The nanobody in this study covered a patch of a fungal thioredoxin centred on the Trp-Cys-Gly-Pro-Cys motif of its redox active site. The patch included the motif's tryptophan, the start of a helix, several neighbouring loops and part of a strand.

Target sequence: MVQSVTSLSALQELISSGKPVAIDFYAVWCGPCKAISPKFEQWAAKYTGVTFIKVDVDQAAEIAGAMQITAMPTFMFFKDGKKVETVVGADPSKVEAAIAQIA

Starting binder sequence: QVQLVESGGGLVQPGGSLRLSCAASGIDFRRSAVGWYRQAPGKQRELVARSVSEDNPYYADSVKGRFTISRDNDKSTVYLQMNSLKPEDTAVYYCNIVELDPRGEYYKPSWGQGTQVTVSS

Predicted starting complex, target first:
Amino acid sequence: MVQSVTSLSALQELISSGKPVAIDFYAVWCGPCKAISPKFEQWAAKYTGVTFIKVDVDQAAEIAGAMQITAMPTFMFFKDGKKVETVVGADPSKVEAAIAQIA
Amino acid sequence: QVQLVESGGGLVQPGGSLRLSCAASGIDFRRSAVGWYRQAPGKQRELVARSVSEDNPYYADSVKGRFTISRDNDKSTVYLQMNSLKPEDTAVYYCNIVELDPRGEYYKPSWGQGTQVTVSS
């Protein structure tokens, strides 16, 4: 299940919680974001050892600023509290490869 | 250089109307997602309305049915018609434009300086 996060402190707690984290940064008006969102939900069901998060950049400006989000969609992947990879754009092959890398 | 100039804010009584305008230059307006955000004191900036294409704009739930976004691509101008204004609509309203890059991704937004809307009796 993809978890919505709006607080930077909550996000940071999840990143340091011990499980790898995959984050989908999106906006509700972003067509490519909406197109890939169902696949991200499917991957959350498939990779159960990974924490899946979604962040609406318009509802969580503090997070978007701290993570320096300048394009959408943007995906970030964390393992052991460290960022492993960033994928810019709605490329399902690259996103799933990054998920598998941290899983 | 991208320039965004907002106008049309002001003081209005509850139930009143205002029309905001934002004139843009230095950007490919036709291929841009254009919109309006607002920020009330002590709150985070929130999306009010967004026009990605001319035929299906997005509105925040709090303004649906009262606010209408429109755009004039020939004048590179985005508008926000605000009707049935309420005290909770009081905020600085910002024009925002995000240019679609050649890969079809949206990137770094450009912001105006803001125009104050105050709704009070």

Residues are numbered sequentially along each chain, not by an antibody scheme. All structures and binding changes described here were computed, not observed experimentally.

At the start, binder residues Ala33 (CDR1), Arg50 and Val52 (CDR2) and Tyr106 (CDR3) surrounded target Trp29. The binder's framework residues Tyr37 and Leu47 met target Asp58, while CDR3 ran alongside target Thr70, Met72, Val88 and Gly89. Each trial made one or more swaps in the best design so far and was compared with it. Only improvements were carried forward.

## Trial 1

After Tyr106→Ile, predicted binding deteriorated. The CDR3 tyrosine had lain against target Trp29, Cys30 and Pro32, with its backbone hydrogen-bonded to that of Met72. The variant could not be placed reliably on the target. A short, branched side chain probably covered this surface less well than a flat ring.

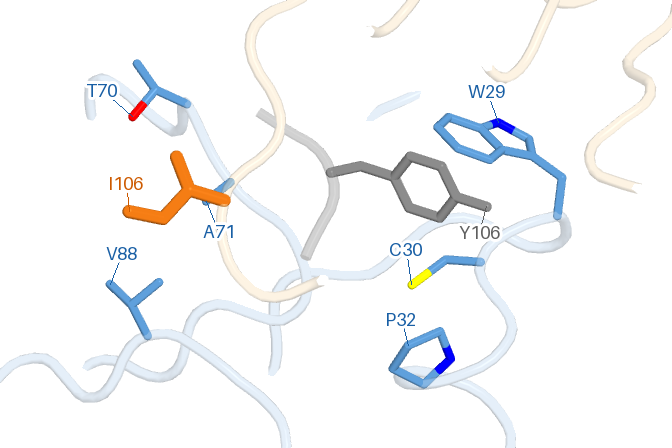
Tyr106→Ile overlaid on the earlier pose near target Trp29, Cys30 and Pro32, with the old side chain gray, the new one orange and target residues blue. Dashes in these pictures mark polar contacts in a single prediction; the discussion ignores those that don't recur across predictions.

## Trial 2

Glu105→Ala appeared beneficial to predicted binding and was kept. The CDR3 glutamate had rested on target Val88 and Gly89. Alanine only grazed these and target Ala71 and Met72, while binder Arg103 gained contact with Val88. Removing a charge from beside nonpolar residues may have outweighed the lost packing.

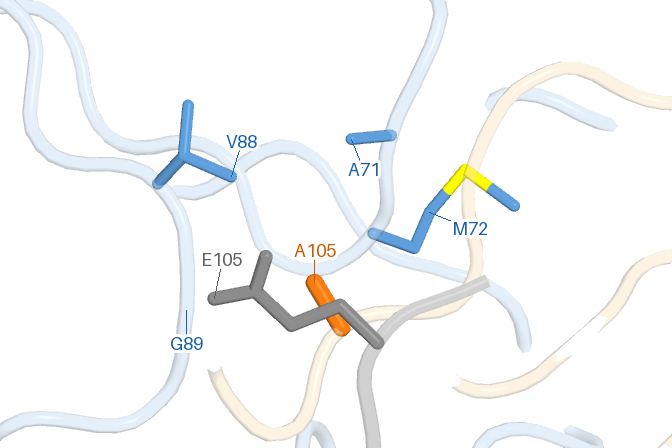
Glu105→Ala beside target Ala71, Met72, Val88 and Gly89.

## Trial 3

Arg50→Tyr was a large predicted regression from the best design so far. Arginine had packed against target Trp29, whereas the variant had no dependable binding geometry. Arginine can lay its flexible chain and flat, charged tip along an indole ring, an arrangement that tyrosine may have been unable to copy.

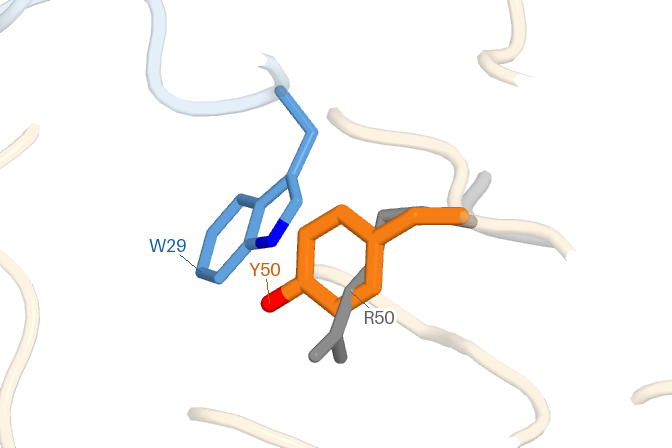
Arg50→Tyr overlaid on the earlier pose beside target Trp29.

## Trial 4

With Val52→Tyr, the modelled association deteriorated sharply. Valine had supplied a compact hydrophobic contact with target Trp29, and its replacement left the binder's position uncertain. The larger ring probably crowded the space around the tryptophan.

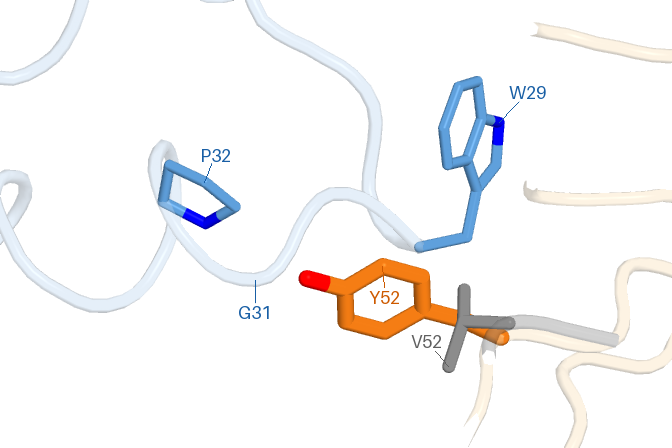
Val52→Tyr overlaid on the earlier pose near target Trp29, Gly31 and Pro32.

## Trial 5

The binder with Tyr58→Phe was predicted to be comparable to the best design so far. Either ring at this CDR2 position lay against target Val28, and binder Pro109 picked up a contact with target Thr70. The tyrosine hydroxyl evidently contributed little.

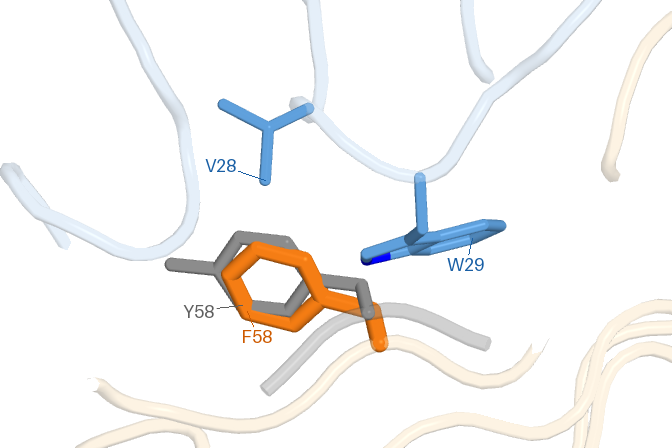
Tyr58→Phe beside target Val28 and Trp29.

## Trial 6

The Val98→Ile swap seemed to do little to predicted binding. Valine, in CDR3, had only brushed target Trp29, and isoleucine settled more fully against it. The extra carbon made a closer contact without an appreciable benefit.

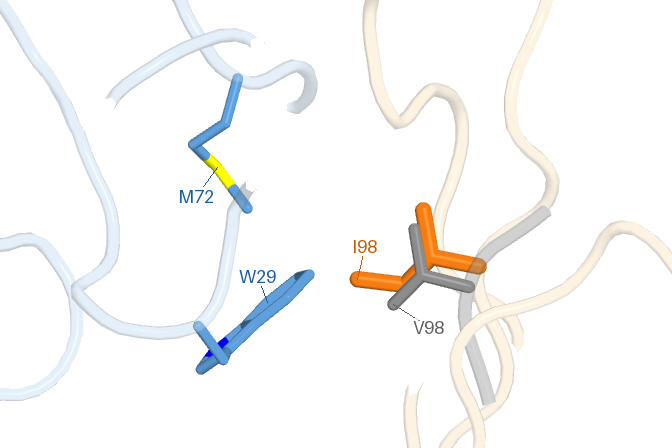
Val98→Ile near target Trp29 and Met72.

## Trial 7

After Tyr107→His + Pro109→Lys, predicted binding improved, and both swaps were retained. Histidine preserved the tyrosine's contact with target Ala71, while lysine gave up the proline's light touch on target Thr70. Elsewhere, binder Val98 now packed against target Trp29, and binder Lys108 against Thr70. CDR3 may have seated itself better, but neither swap could be credited separately.

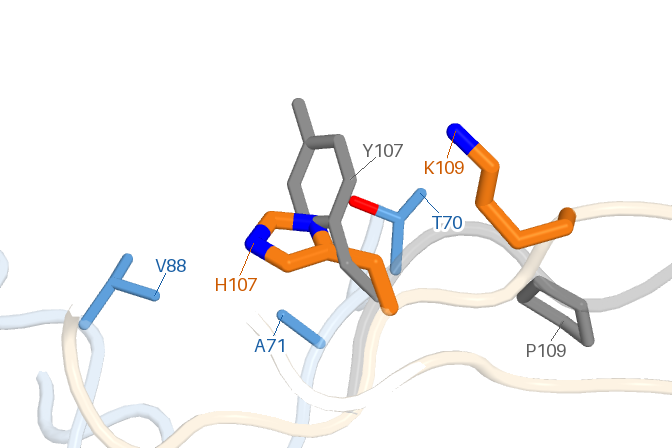
Tyr107→His + Pro109→Lys near target Thr70, Ala71 and Val88.

## Trial 8

Pro57→Leu appeared inconsequential for predicted binding. Neither residue at this CDR2 position touched the target consistently, so the leucine had no surface to cover. A backbone hydrogen bond formed between binder Arg103 and target Ala90, without a net gain.

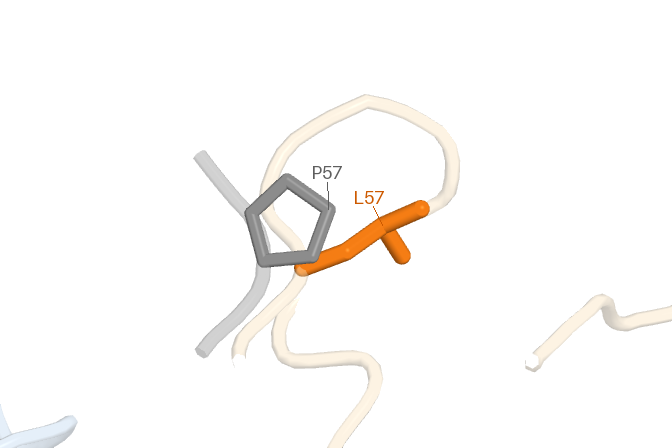
Pro57→Leu, with no target residue close enough to be drawn.

## Trial 9

Tyr58→Ile was a large step back in the predictions. Isoleucine contacted target Trp29 instead of Val28, and binder Lys108 lost its packing against target Thr70. Since phenylalanine had been tolerated, the position seemed to need an aromatic ring's shape and reach, beyond mere hydrophobicity.

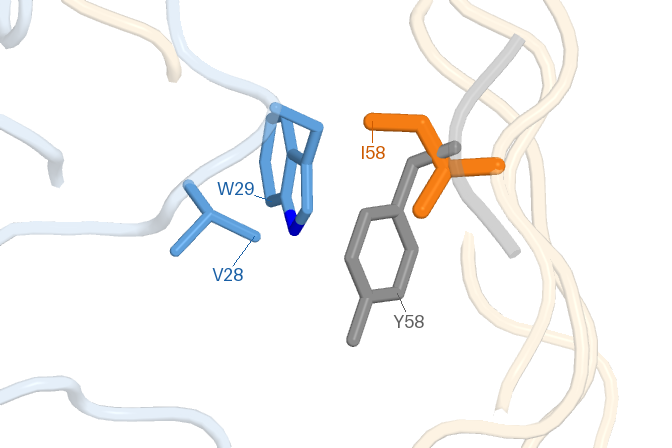
Tyr58→Ile beside target Val28 and Trp29.

## Trial 10

With Arg50→Tyr, now in the design carrying His107 and Lys109, the computed association again weakened greatly. Arginine's contact with target Trp29 gave way to an ill-defined complex. The changes in CDR3 had not made room for tyrosine at this CDR2 position.

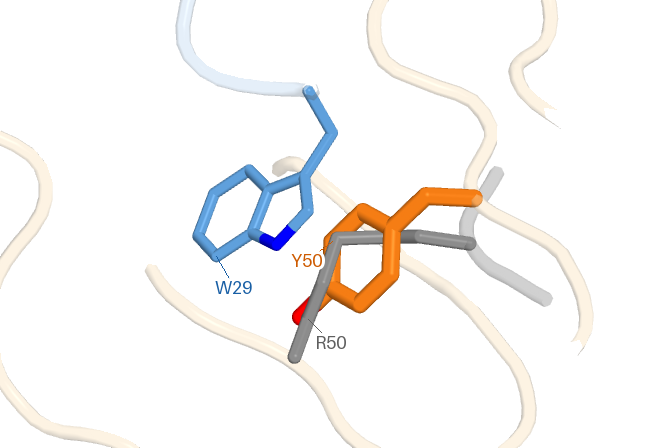
Arg50→Tyr beside target Trp29.

## Trial 11

The binder with Lys108→Glu was predicted to be much stronger, and became the best design so far. Glutamate kept the backbone hydrogen bond to target Thr70, although the lysine's additional packing there was not seen. These contacts did not explain the gain. Reversing the charge may have improved local electrostatics or the shape of CDR3, where binder Lys109 lay next door.

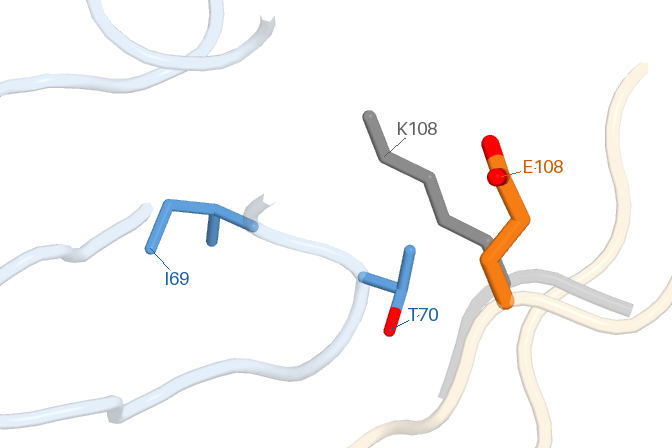
Lys108→Glu beside target Ile69 and Thr70.

## Trial 12

The Arg50→Leu swap seemed to hurt predicted binding severely. Leucine still touched target Trp29, as binder Tyr58 now did too. However, binder Ala33 lost that contact, and binder Gly104 lost a backbone hydrogen bond to target Ala90. With both tyrosine and leucine faring poorly, arginine's length or charge was probably important to the overall fit.

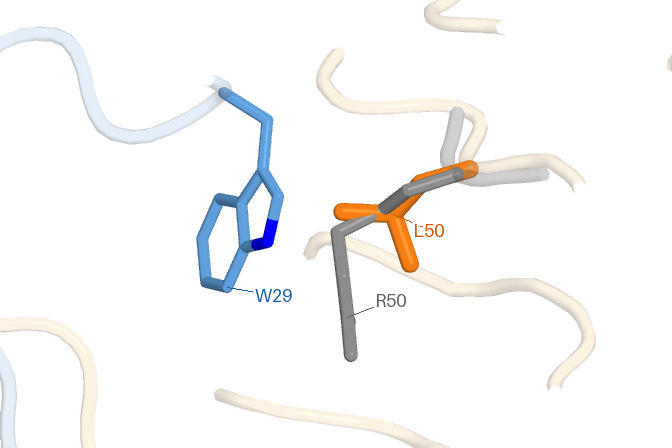
Arg50→Leu beside target Trp29.

## Trial 13

After Asp55→Ser + Tyr106→Phe, predicted binding deteriorated. Serine, in CDR2, abandoned the aspartate's salt bridge with target Lys34. Phenylalanine kept the tyrosine's contacts with target Trp29, Cys30 and Pro32 and the backbone bond to Met72. The broken ion pair was a plausible cause, but a cost from removing the hydroxyl could not be excluded.

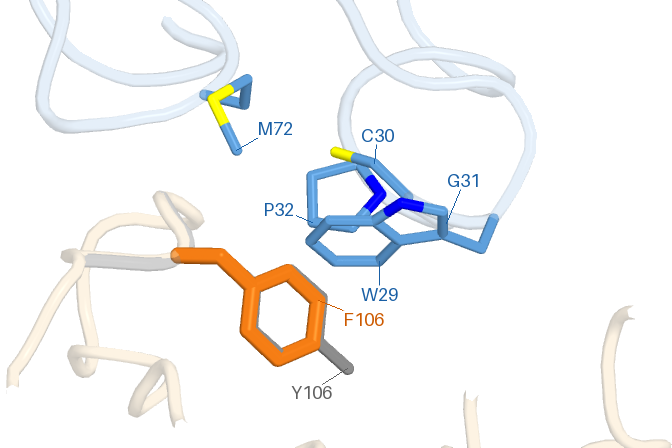
Tyr106→Phe among target Trp29, Cys30, Gly31, Pro32 and Met72.

## Trial 14

Ala33→Phe + Tyr58→Phe appeared detrimental to predicted binding. Binder Phe58 stayed against target Val28, but Phe33 lost the alanine's contact with target Trp29. Tyr58→Phe alone had been neutral in an earlier design, which pointed to position 33. Its new ring may have been too large to fit beside the tryptophan.

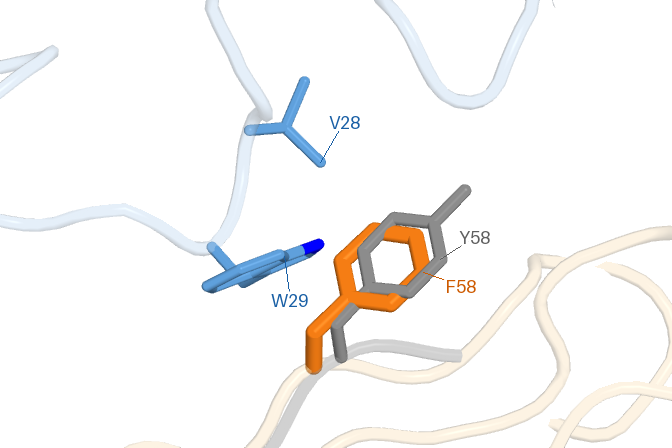
Tyr58→Phe beside target Val28 and Trp29.

## Trial 15

Arg103→Ser left predicted binding level with the best design so far. Arginine had skimmed target Gly89 and Ala90, and serine skimmed these and Val88. Binder Ala33 also slipped from target Trp29, with no evident penalty. The long, charged side chain seemed dispensable at this edge of the interface.

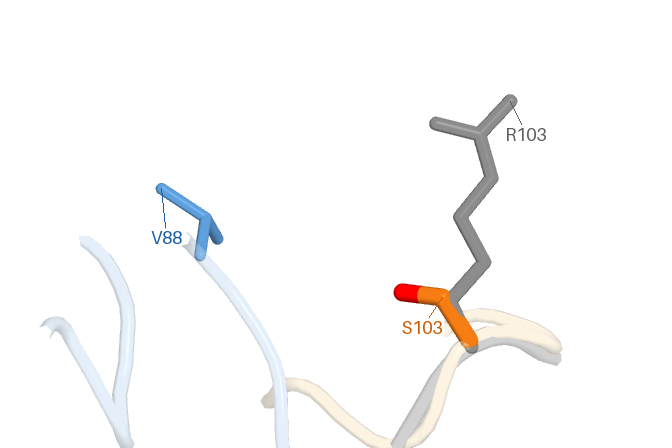
Arg103→Ser near target Val88.

## Trial 16

With Asp55→Phe + Tyr106→Leu, the modelled association deteriorated greatly. The salt bridge to target Lys34 disappeared, and phenylalanine found no lasting contact in its place. Leucine retained the tyrosine's packing partners and backbone bond, but binder Ala33 lost target Trp29. The missing charge, the missing ring at position 106, or both could have been responsible.

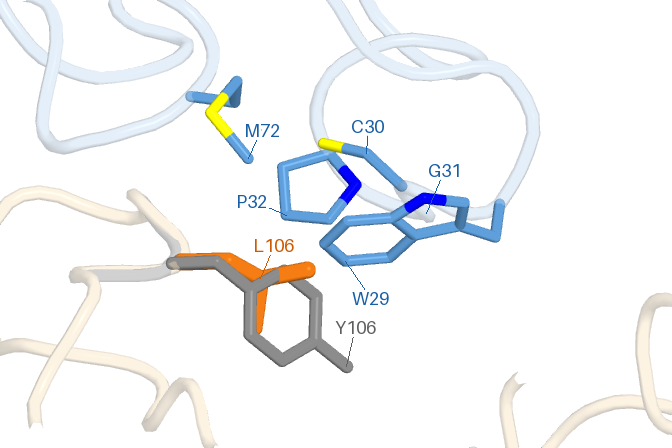
Tyr106→Leu among target Trp29, Cys30, Gly31, Pro32 and Met72.

## Trial 17

The binder with Val98→Tyr was predicted to be stronger, and the swap was carried forward. Valine had packed against target Trp29 alone, whereas tyrosine also reached target Met72. Aromatic rings pair well with both indole and methionine side chains. This added reach may explain why tyrosine helped where isoleucine had not.

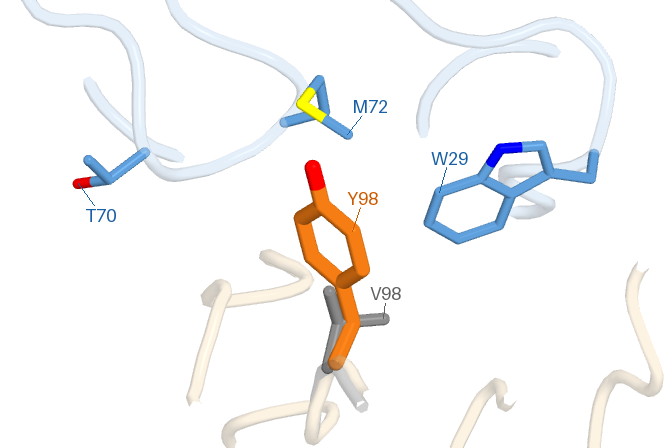
Val98→Tyr near target Trp29, Thr70 and Met72.

## Trial 18

The Tyr106→Glu swap seemed to hurt predicted binding. Glutamate kept the contacts with target Trp29 and Cys30 and the backbone bond to Met72, but lost Pro32, which binder Leu100 now touched. A carboxylate was probably a poor substitute for a ring on this largely nonpolar surface.

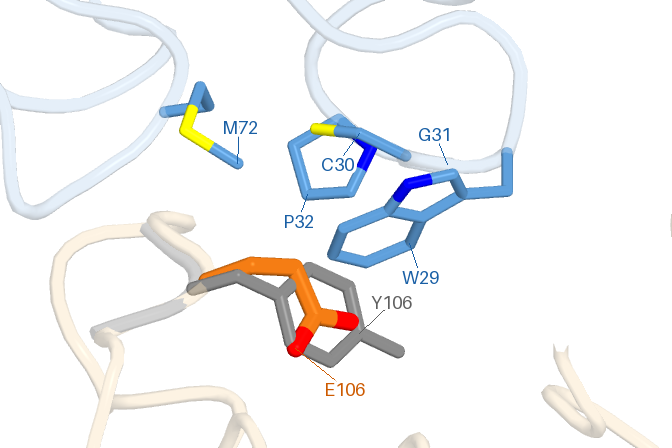
Tyr106→Glu among target Trp29, Cys30, Gly31, Pro32 and Met72.

## The final design

The best design overall carried Val98→Tyr + Glu105→Ala + Tyr107→His + Lys108→Glu + Pro109→Lys, all in CDR3. It had a confidently modelled interface and was predicted to bind much better than the starting nanobody.

Final binder sequence: QVQLVESGGGLVQPGGSLRLSCAASGIDFRRSAVGWYRQAPGKQRELVARSVSEDNPYYADSVKGRFTISRDNDKSTVYLQMNSLKPEDTAVYYCNIYELDPRGAYHEKSWGQGTQVTVSS

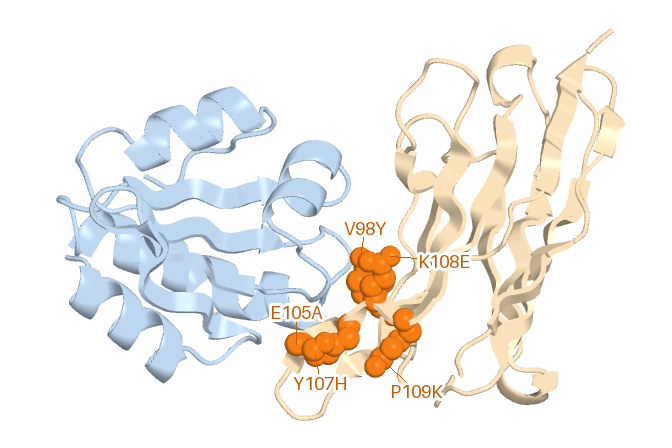
The final complex, with the target pale blue, the binder pale orange and the side chains that differ from the start as orange spheres.

## What this target wanted from a binder

The predictions favored a closely fitted enclosure for target Trp29. On the binder, this meant small residues at 33 and 52, arginine at 50, tyrosine at 98 reaching target Met72, and tyrosine at 106 extending over target Cys30 and Pro32. Binder position 58 needed an aromatic ring against target Val28, with or without a hydroxyl.

In the final model, CDR3 was held by backbone hydrogen bonds from binder Gly104, Tyr106 and Glu108 to target Ala90, Met72 and Thr70, respectively. Alanine was preferred to glutamate at binder position 105, and glutamate strongly to lysine at 108. His107 and Lys109 were supported only as a pair. The binder's Tyr37 and Leu47 remained against target Asp58 but were never varied, while positions 57 and 103 tolerated the swaps tried.

The predictions argued against bulky rings at binder positions 33 and 52, replacing Arg50, and giving up the rings at 58 or 106. They also suggested keeping binder Asp55 for its salt bridge to target Lys34, although it was never changed alone and that bridge was not among the final model's contacts.